# Changing a minibinder against an Alteromonadales galectin

The target is a galectin from Alteromonadales.

Target sequence: MITDGELTLKSGFKYQVELHSVKTDSMGNLHGGTFKNNTDFQAQIKRDARTAGSWKAVQEMNIQFYYHGNTFHCDILVQDLLEDYPVFQVVKELSM

Starting minibinder: SELEEILRIPFSPEDREELVGALRELIEAIRGGASLEEARERFRELYRAKKEETDSVDLMEALMLVGRRIRRSPSVEVLRRFLEAVLERIQ

Folding the sequences together gives this model.
Amino acid sequence: MITDGELTLKSGFKYQVELHSVKTDSMGNLHGGTFKNNTDFQAQIKRDARTAGSWKAVQEMNIQFYYHGNTFHCDILVQDLLEDYPVFQVVKELSM
Amino acid sequence: SELEEILRIPFSPEDREELVGALRELIEAIRGGASLEEARERFRELYRAKKEETDSVDLMEALMLVGRRIRRSPSVEVLRRFLEAVLERIQ
């Protein structure tokens, strides 16, 4: 466990998650990481996928967390949504 | 349990047939002597292929649950019993 973060799903629901890895470049920009899955998140992502009719449609979400003196607020793409440690990649870092 | 979760999924006939096929493939590999690790690798290949072929939420949920059981199974025999139980109830 590195830090806690907040995921905001495309549907607007929010979940606190444990980050287990964070990948930054030499300039401190976030590129991705992993988080520990949990039952409540999985239940909601499954409901969102059924509403959207696609797993691909629900992979986009937002993450916000504090790490090494920086606040990160990013649009991310999450791979392996159903694994114990989903992997995310940053699509866009947001201001604020 | 994964079995109970799978049985609650409202499969279409098409998704049911895809799941049955996947389960049979794994069971046949195990009966043919696949080790637990070989069964895990066979499942990973199958899962990746289905993920590319379909957007079905129900089928992918079922495959996730099977995958979780495969990762948690202590032996290939326990895994085989699980796969056979699912197959028996969804056919």
């Amino acid at each position: 466990m590195i830090t806690d973060g907040e995921l905001t799903l495309k549907s607007g629901f929010k979940y606190q998650v444990e980050l287990h890895s964070v990948k930054t470049d030499s300039m401190g920009n976030l590129h991705g990481g992993t988080f520990k899955n949990n039952t409540d998140f999985q239940a909601q992502i499954k409901r969102d996928a059924r509403t959207a009719g696609s797993w691909k449609a629900v992979q986009e979400m937002n993450i916000q967390f504090y790490y090494h003196g920086n606040t990160f607020h990013c649009d991310i793409l999450v791979q392996d949504l159903l694994e114990d440690y989903p992997v995310f990649q940053v699509v866009k870092e947001l201001s604020m | 349990s994964e079995l109970e979760e799978i049985l609650r999924i409202p499969f279409s006939p098409e998704d049911r047939e895809e799941l049955v096929g996947a389960l049979r493939e794994l069971i046949e590999a195990i009966r043919g002597g696949a080790s637990l690790e070989e069964a895990r690798e066979r499942f990973r290949e199958l899962y990746r292929a289905k993920k590319e072929e379909t957007d079905s939420v129900d089928l992918m949920e079922a495959l996730m649950l099977v995958g979780r059981r495969i990762r948690r199974s202590p032996s290939v025999e326990v895994l085989r019993r699980f796969l056979e139980a699912v197959l028996e109830r969804i056919q």

All structures and binding outcomes here come from computation, and none has been measured.

Design 1. The binder bearing V57Y/R71N is predicted to stick to the target worse than the starting design. Both positions lie on binder helix 4. Val57 nestles against target Ala49, Arg50, Gly53, Ser54 and Trp55, while Arg71 forms a salt bridge with target Glu83. The variant cannot be placed reliably. Tyrosine may crowd the valine's site, and asparagine gives up the charge pair, but their effects cannot be separated. The start remains the working design.

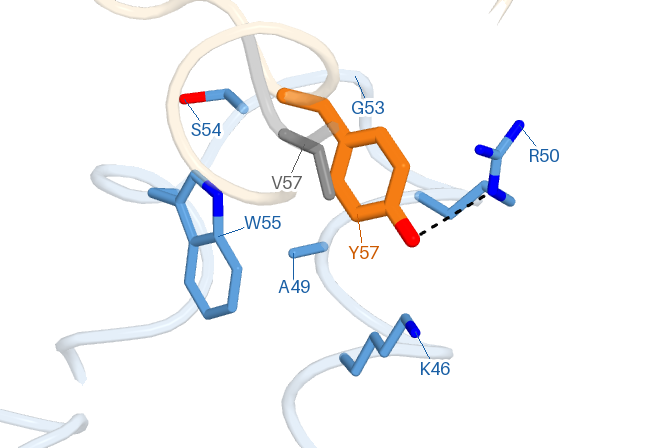
V57Y beside target Ala49, Arg50 and Trp55, with the old side chain gray, the new one orange and target residues blue. Throughout, dashed lines are the polar contacts of just the one model drawn; the text follows the consensus of the predictions, so the two can differ.

Design 2. If the binder is given D55E/V57P, it is expected to bind worse. Binder Asp55, in a loop, only grazes the target from Gly53 to Lys56, whereas the Val57 backbone hydrogen-bonds to target Trp55. No dependable complex emerges. Proline lacks a backbone amide hydrogen and could disrupt that bond, though the longer glutamate may also matter. Neither change is kept.

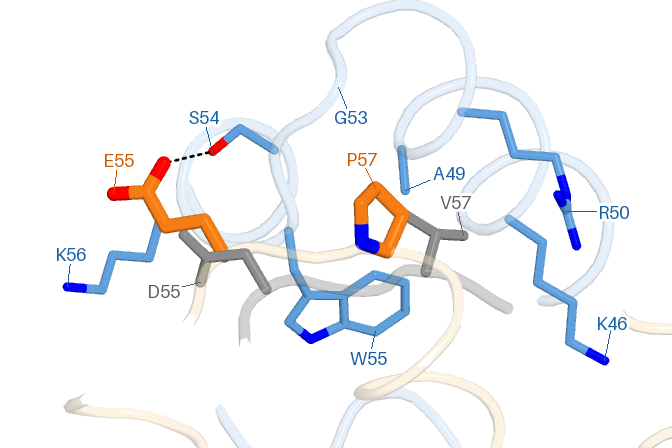
D55E/V57P near target Gly53, Ser54, Trp55 and Lys56.

Design 3. The sequence containing M64N is modelled as binding more loosely and is dropped. Met64, on binder helix 4, rests against target Leu82. Where the asparagine would sit is uncertain, but a short polar amide is plausibly a poor partner for a hydrophobic leucine.

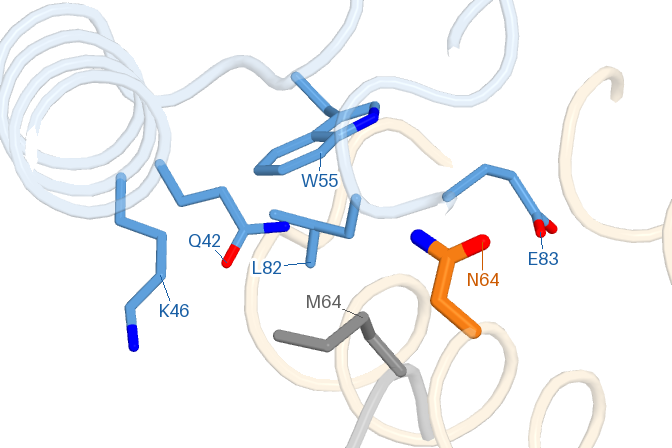
M64N near target Lys46, Trp55 and Leu82.

Design 4. In the computation, M64Y is predicted to weaken binding, so the binder keeps Met64. Tyrosine offers ample nonpolar surface for target Leu82, yet the variant finds no convincing position. Perhaps a rigid, hydroxyl-tipped ring fits poorly where flexible methionine can adapt.

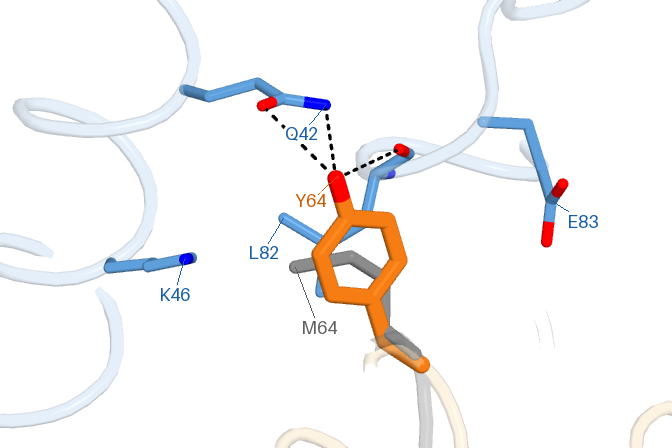
M64Y near target Gln42, Lys46 and Leu82.

Design 5. The binder bearing Y47W/V57N is predicted to hold the target less well than the working design. Tyr47, on binder helix 3, has no consistent target contact at this stage, and the variant's placement is unresolved. Polar asparagine may spoil valine's fit around target Ala49, or tryptophan may crowd the binder's own helices. Both changes are discarded.

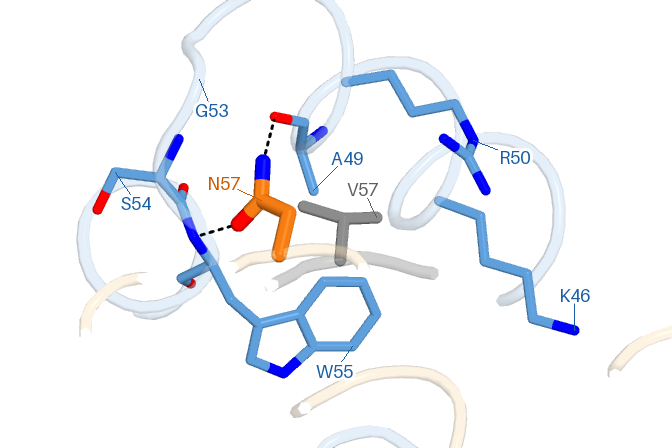
V57N near target Ala49, Arg50, Gly53 and Trp55.

Design 6. Given K51A/M60V, the binder is expected to bind better. Lys51, on binder helix 3, only skims target Gln79, and alanine likewise skims target Lys56. On helix 4, valine takes over methionine's contact with target Trp55. These contacts hardly explain the gain, although smaller side chains might allow a closer approach. Both changes enter the working design.

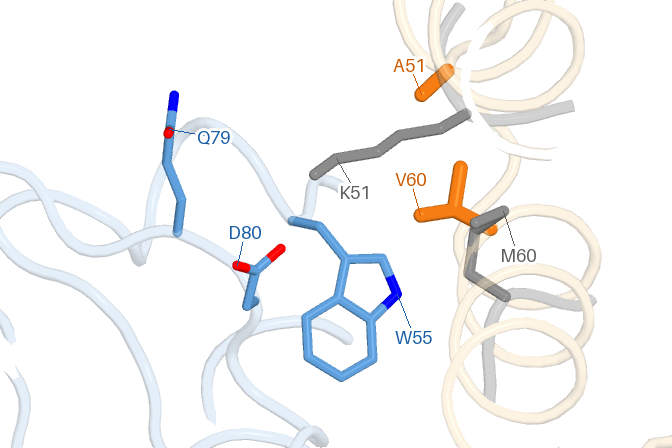
K51A/M60V near target Trp55, Gln79 and Asp80.

Design 7. The sequence containing D55N/R68Q is computed to bind far more loosely and is set aside. Binder Asp55 merely brushes target Gly53, but Arg68, on helix 4, hydrogen-bonds to target Gln42 and the Leu82 backbone and leans on target Glu83. The variant has no trustworthy placement. Losing arginine's reach and charge is the likelier cause, though the loop change could contribute.

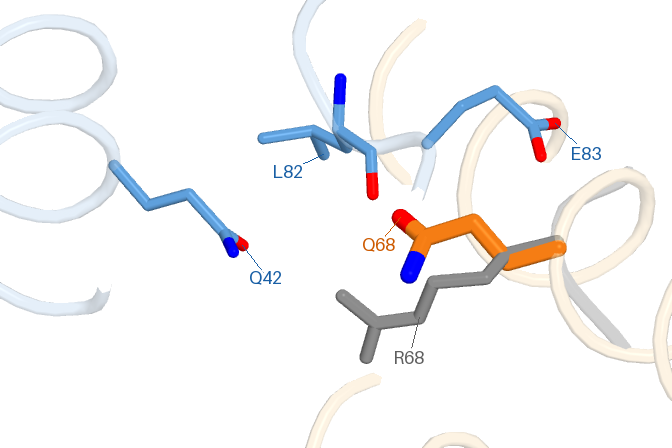
R68Q laid onto the earlier design's pose, near target Gln42, Leu82 and Glu83.

Design 8. E41R/R71V is predicted to strengthen binding. Position 41, on binder helix 3, makes no lasting target contact with either side chain. At binder position 71, valine gives up the salt bridge with target Glu83 and scarcely reaches that residue. The contacts leave the gain unexplained, but this bridge appears dispensable. Both changes carry forward.

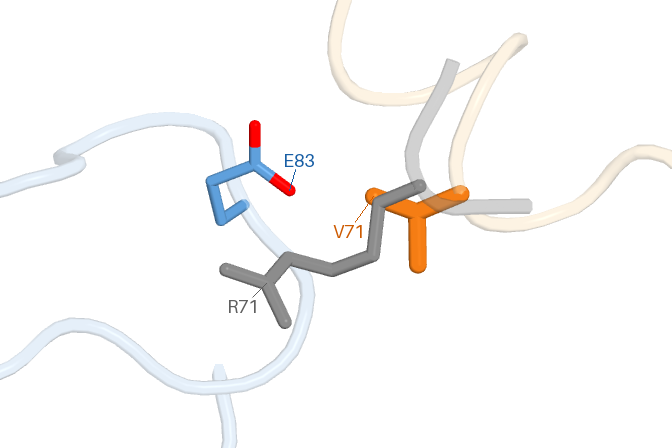
R71V beside target Glu83.

Design 9. The binder bearing T54E/M64L is predicted to stick better than the working design and replaces it. In the binder loop, Thr54 hardly meets target Lys56, whereas glutamate lies against it and hydrogen-bonds to target Ser54. Binder Leu64 retains methionine's contacts with target Trp55 and Leu82 and adds Lys46 and Leu81, suggesting that a branched hydrophobic group suits this patch. The binder also shifts: its Arg44 pairs with target Glu83, and its Tyr47 and Arg68 settle onto target Leu82 as its Leu65 leaves. Salt bridges from binder Asp55 to target Lys56 and binder Glu61 to target Lys46 disappear. Neither change can claim the gain alone.

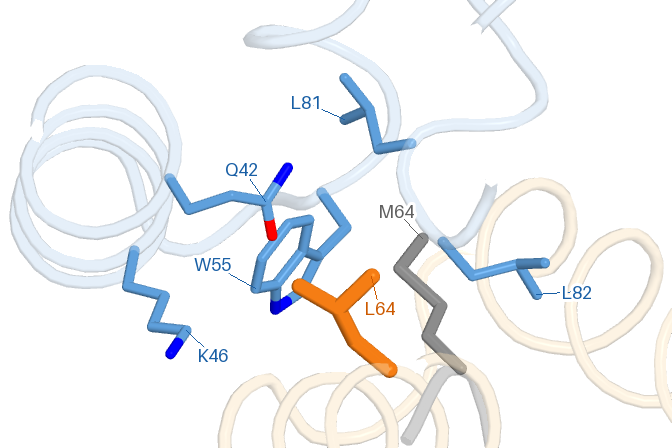
M64L among target Lys46, Trp55, Leu81 and Leu82.

Design 10. If the binder is given E61I, it is expected to bind better. Glu61, on binder helix 4, touches target Lys46 and Trp55 and forms a salt bridge with target Arg50. Isoleucine lies against all of them, although binder Val57 loses its packing with target Trp55. Lysine and arginine have long hydrocarbon stems, and covering these beside a tryptophan is probably worth more than the charge pair. The change is kept.

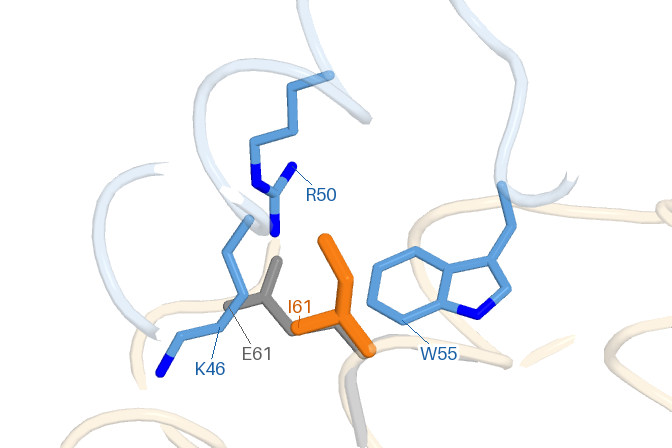
E61I beside target Lys46, Arg50 and Trp55.

Design 11. The sequence containing Y47F is modelled as binding about as tightly as the working design. Binder Tyr47 now hydrogen-bonds to target Trp55 and rests on target Leu82. Phenylalanine, lacking the hydroxyl, lies against both, while binder Ile61 and Leu64 lose their packing with target Trp55. Gains and losses may cancel, and tyrosine stays.

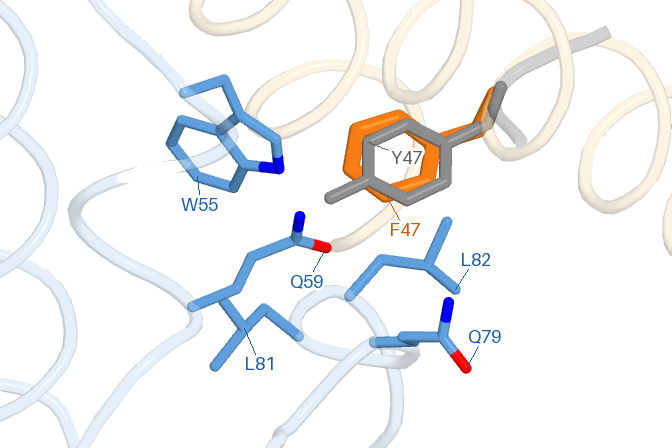
Y47F near target Trp55, Leu81 and Leu82.

Design 12. In the computation, F43L/I61E is predicted to weaken binding. Neither side chain at position 43, on binder helix 3, steadily meets the target. Binder Glu61 regains its bridge to target Arg50, and binder Arg40 and Arg44 pair with target Glu83 and Asp80, respectively. However, binder Tyr47 leaves target Trp55 and Leu82 for Asp80, and binder Leu64 loses target Lys46. The result fits design 10's preference for packing, though F43L may share responsibility. Neither change stays.

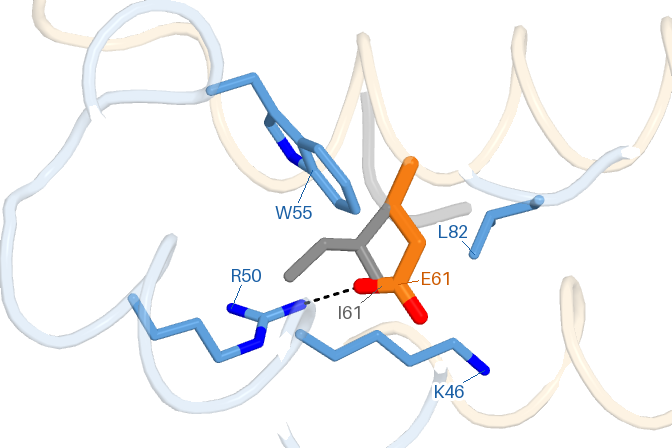
I61E near target Lys46, Arg50 and Trp55.

Design 13. The binder bearing E54Q/R68H is predicted to stick worse than the working design and is dropped. Binder Glu54 hydrogen-bonds to target Ser54 and the backbone of Trp55 and Lys56; neutral glutamine keeps no stable contact. Binder Arg68 bonds to the target backbone at Leu82 and Glu83 and pairs with Asp84. Histidine still touches target Leu82 but bonds to Gln42 and the Leu81 backbone instead, without the salt bridge. Either lost charge could matter.

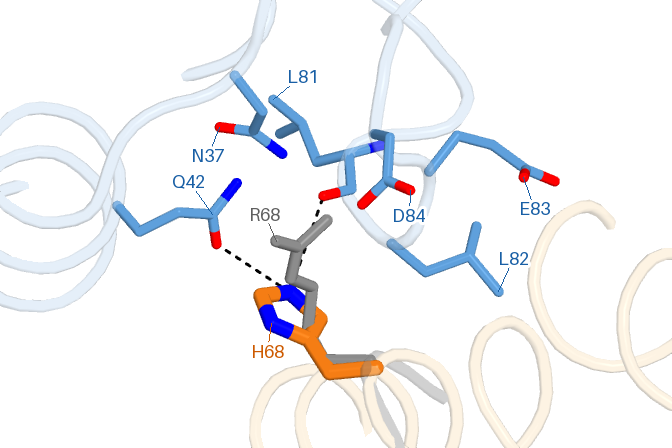
R68H near target Gln42, Leu81, Leu82 and Asp84.

Design 14. Given F43L/E52H, the binder is expected to bind far worse, so the working design stands. On binder helix 3, Phe43 has no regular target contact and Glu52 only grazes target Gln79. The variant cannot be positioned with confidence, and such sparse contacts do not explain so large a loss.

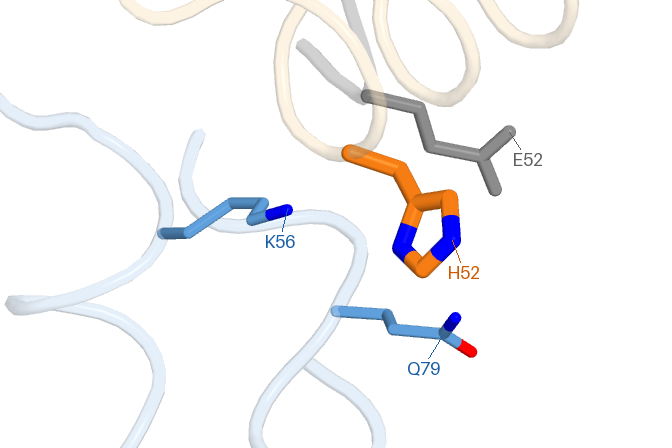
E52H near target Lys56 and Gln79.

Design 15. The sequence containing E52H alone is computed to bind with roughly unchanged tightness and is not adopted. Histidine turns glutamate's glancing contact with target Gln79 into a hydrogen bond, without evident benefit. This points to F43L, alone or combined with E52H, as the trouble in design 14. Binder Phe43 may support the fold, although design 12 retains a defined interface without it.

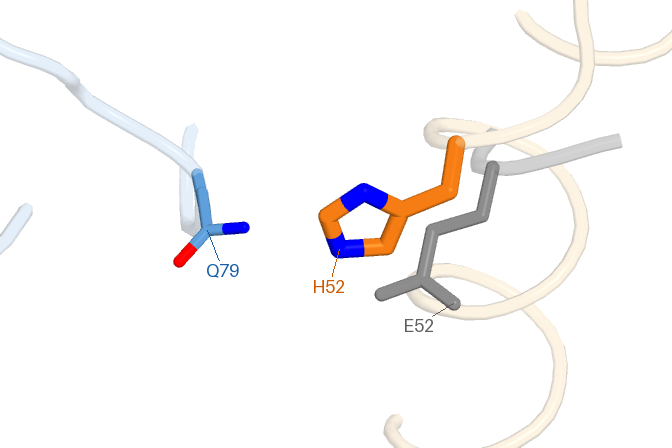
E52H beside target Gln79.

Design 16. A51K/I61E is predicted to weaken binding greatly and is rejected. Binder Ala51 lightly touches target Trp55, while binder Ile61 covers target Lys46, Arg50 and Trp55. No reliable arrangement emerges for the variant. Design 10 already favors isoleucine over glutamate, and a long lysine may add crowding near the tryptophan.

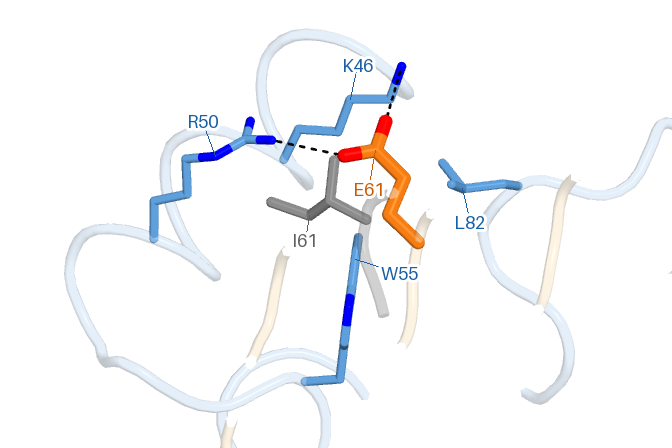
I61E near target Lys46, Arg50, Trp55 and Leu82.

Design 17. The binder bearing V57M/L64N is predicted to stick far worse than the working design, which is retained. Binder Val57 fits against target Ala49, Arg50, Gly53 and Ser54, and binder Leu64 against target Lys46, Trp55, Leu81 and Leu82. The new contacts are uncertain. Asparagine probably undermines hydrophobic packing, as in design 3, and methionine may be too long for the valine's site.

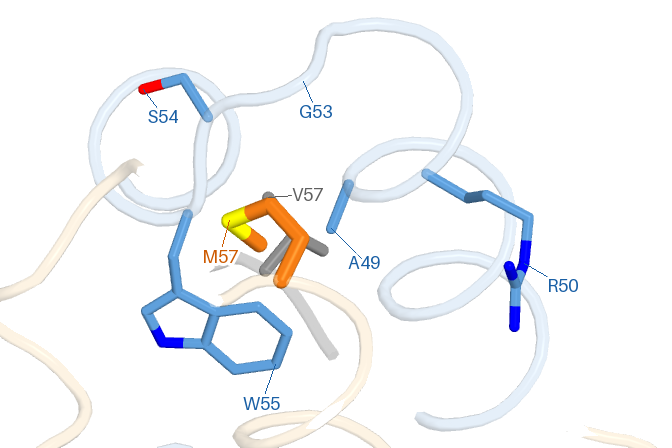
V57M near target Ala49, Arg50, Gly53 and Ser54.

The best overall is design 10, which carries E41R/K51A/T54E/M60V/E61I/M64L/R71V. It has a confidently modelled interface and is predicted to bind far better than the start.

Final sequence: SELEEILRIPFSPEDREELVGALRELIEAIRGGASLEEARRRFRELYRAKAEEEDSVDLVIALLLVGRRIVRSPSVEVLRRFLEAVLERIQ

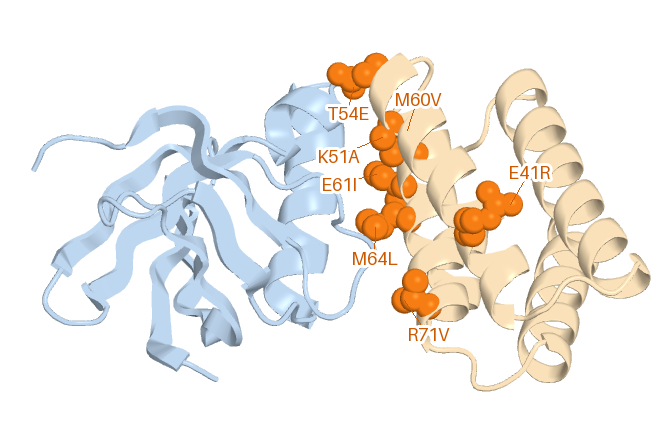
The whole final complex, with the target pale blue, the binder pale orange and side chains that differ from the start as orange spheres.

The predictions favor compact hydrophobic side chains along binder helix 4: Val57 against target Ala49 and Gly53, Val60 on target Trp55, Ile61 across target Lys46, Arg50 and Trp55, and Leu64 reaching target Leu81 and Leu82. Either tyrosine or phenylalanine serves at binder position 47.

Around this center, they favor binder Glu54 bonding to the target's Ser54 to Lys56 stretch, and binder Arg68 reaching the target's Leu82 to Asp84 loop, though neither position is tested alone. Binder Arg44, Arg48 and Arg72 pair with target Glu83, Asp80 and Asp84, respectively, and binder Glu5 and Asp58 with target Lys46 and Arg50.

In the binder, the predictions disfavor asparagine or tyrosine at 64 and glutamate at 61. Paired changes also argue for caution in replacing Phe43, Glu54, Val57 or Arg68, or restoring Lys51. An added salt bridge or hydrogen bond does not by itself ensure better predicted binding, especially when it costs hydrophobic packing.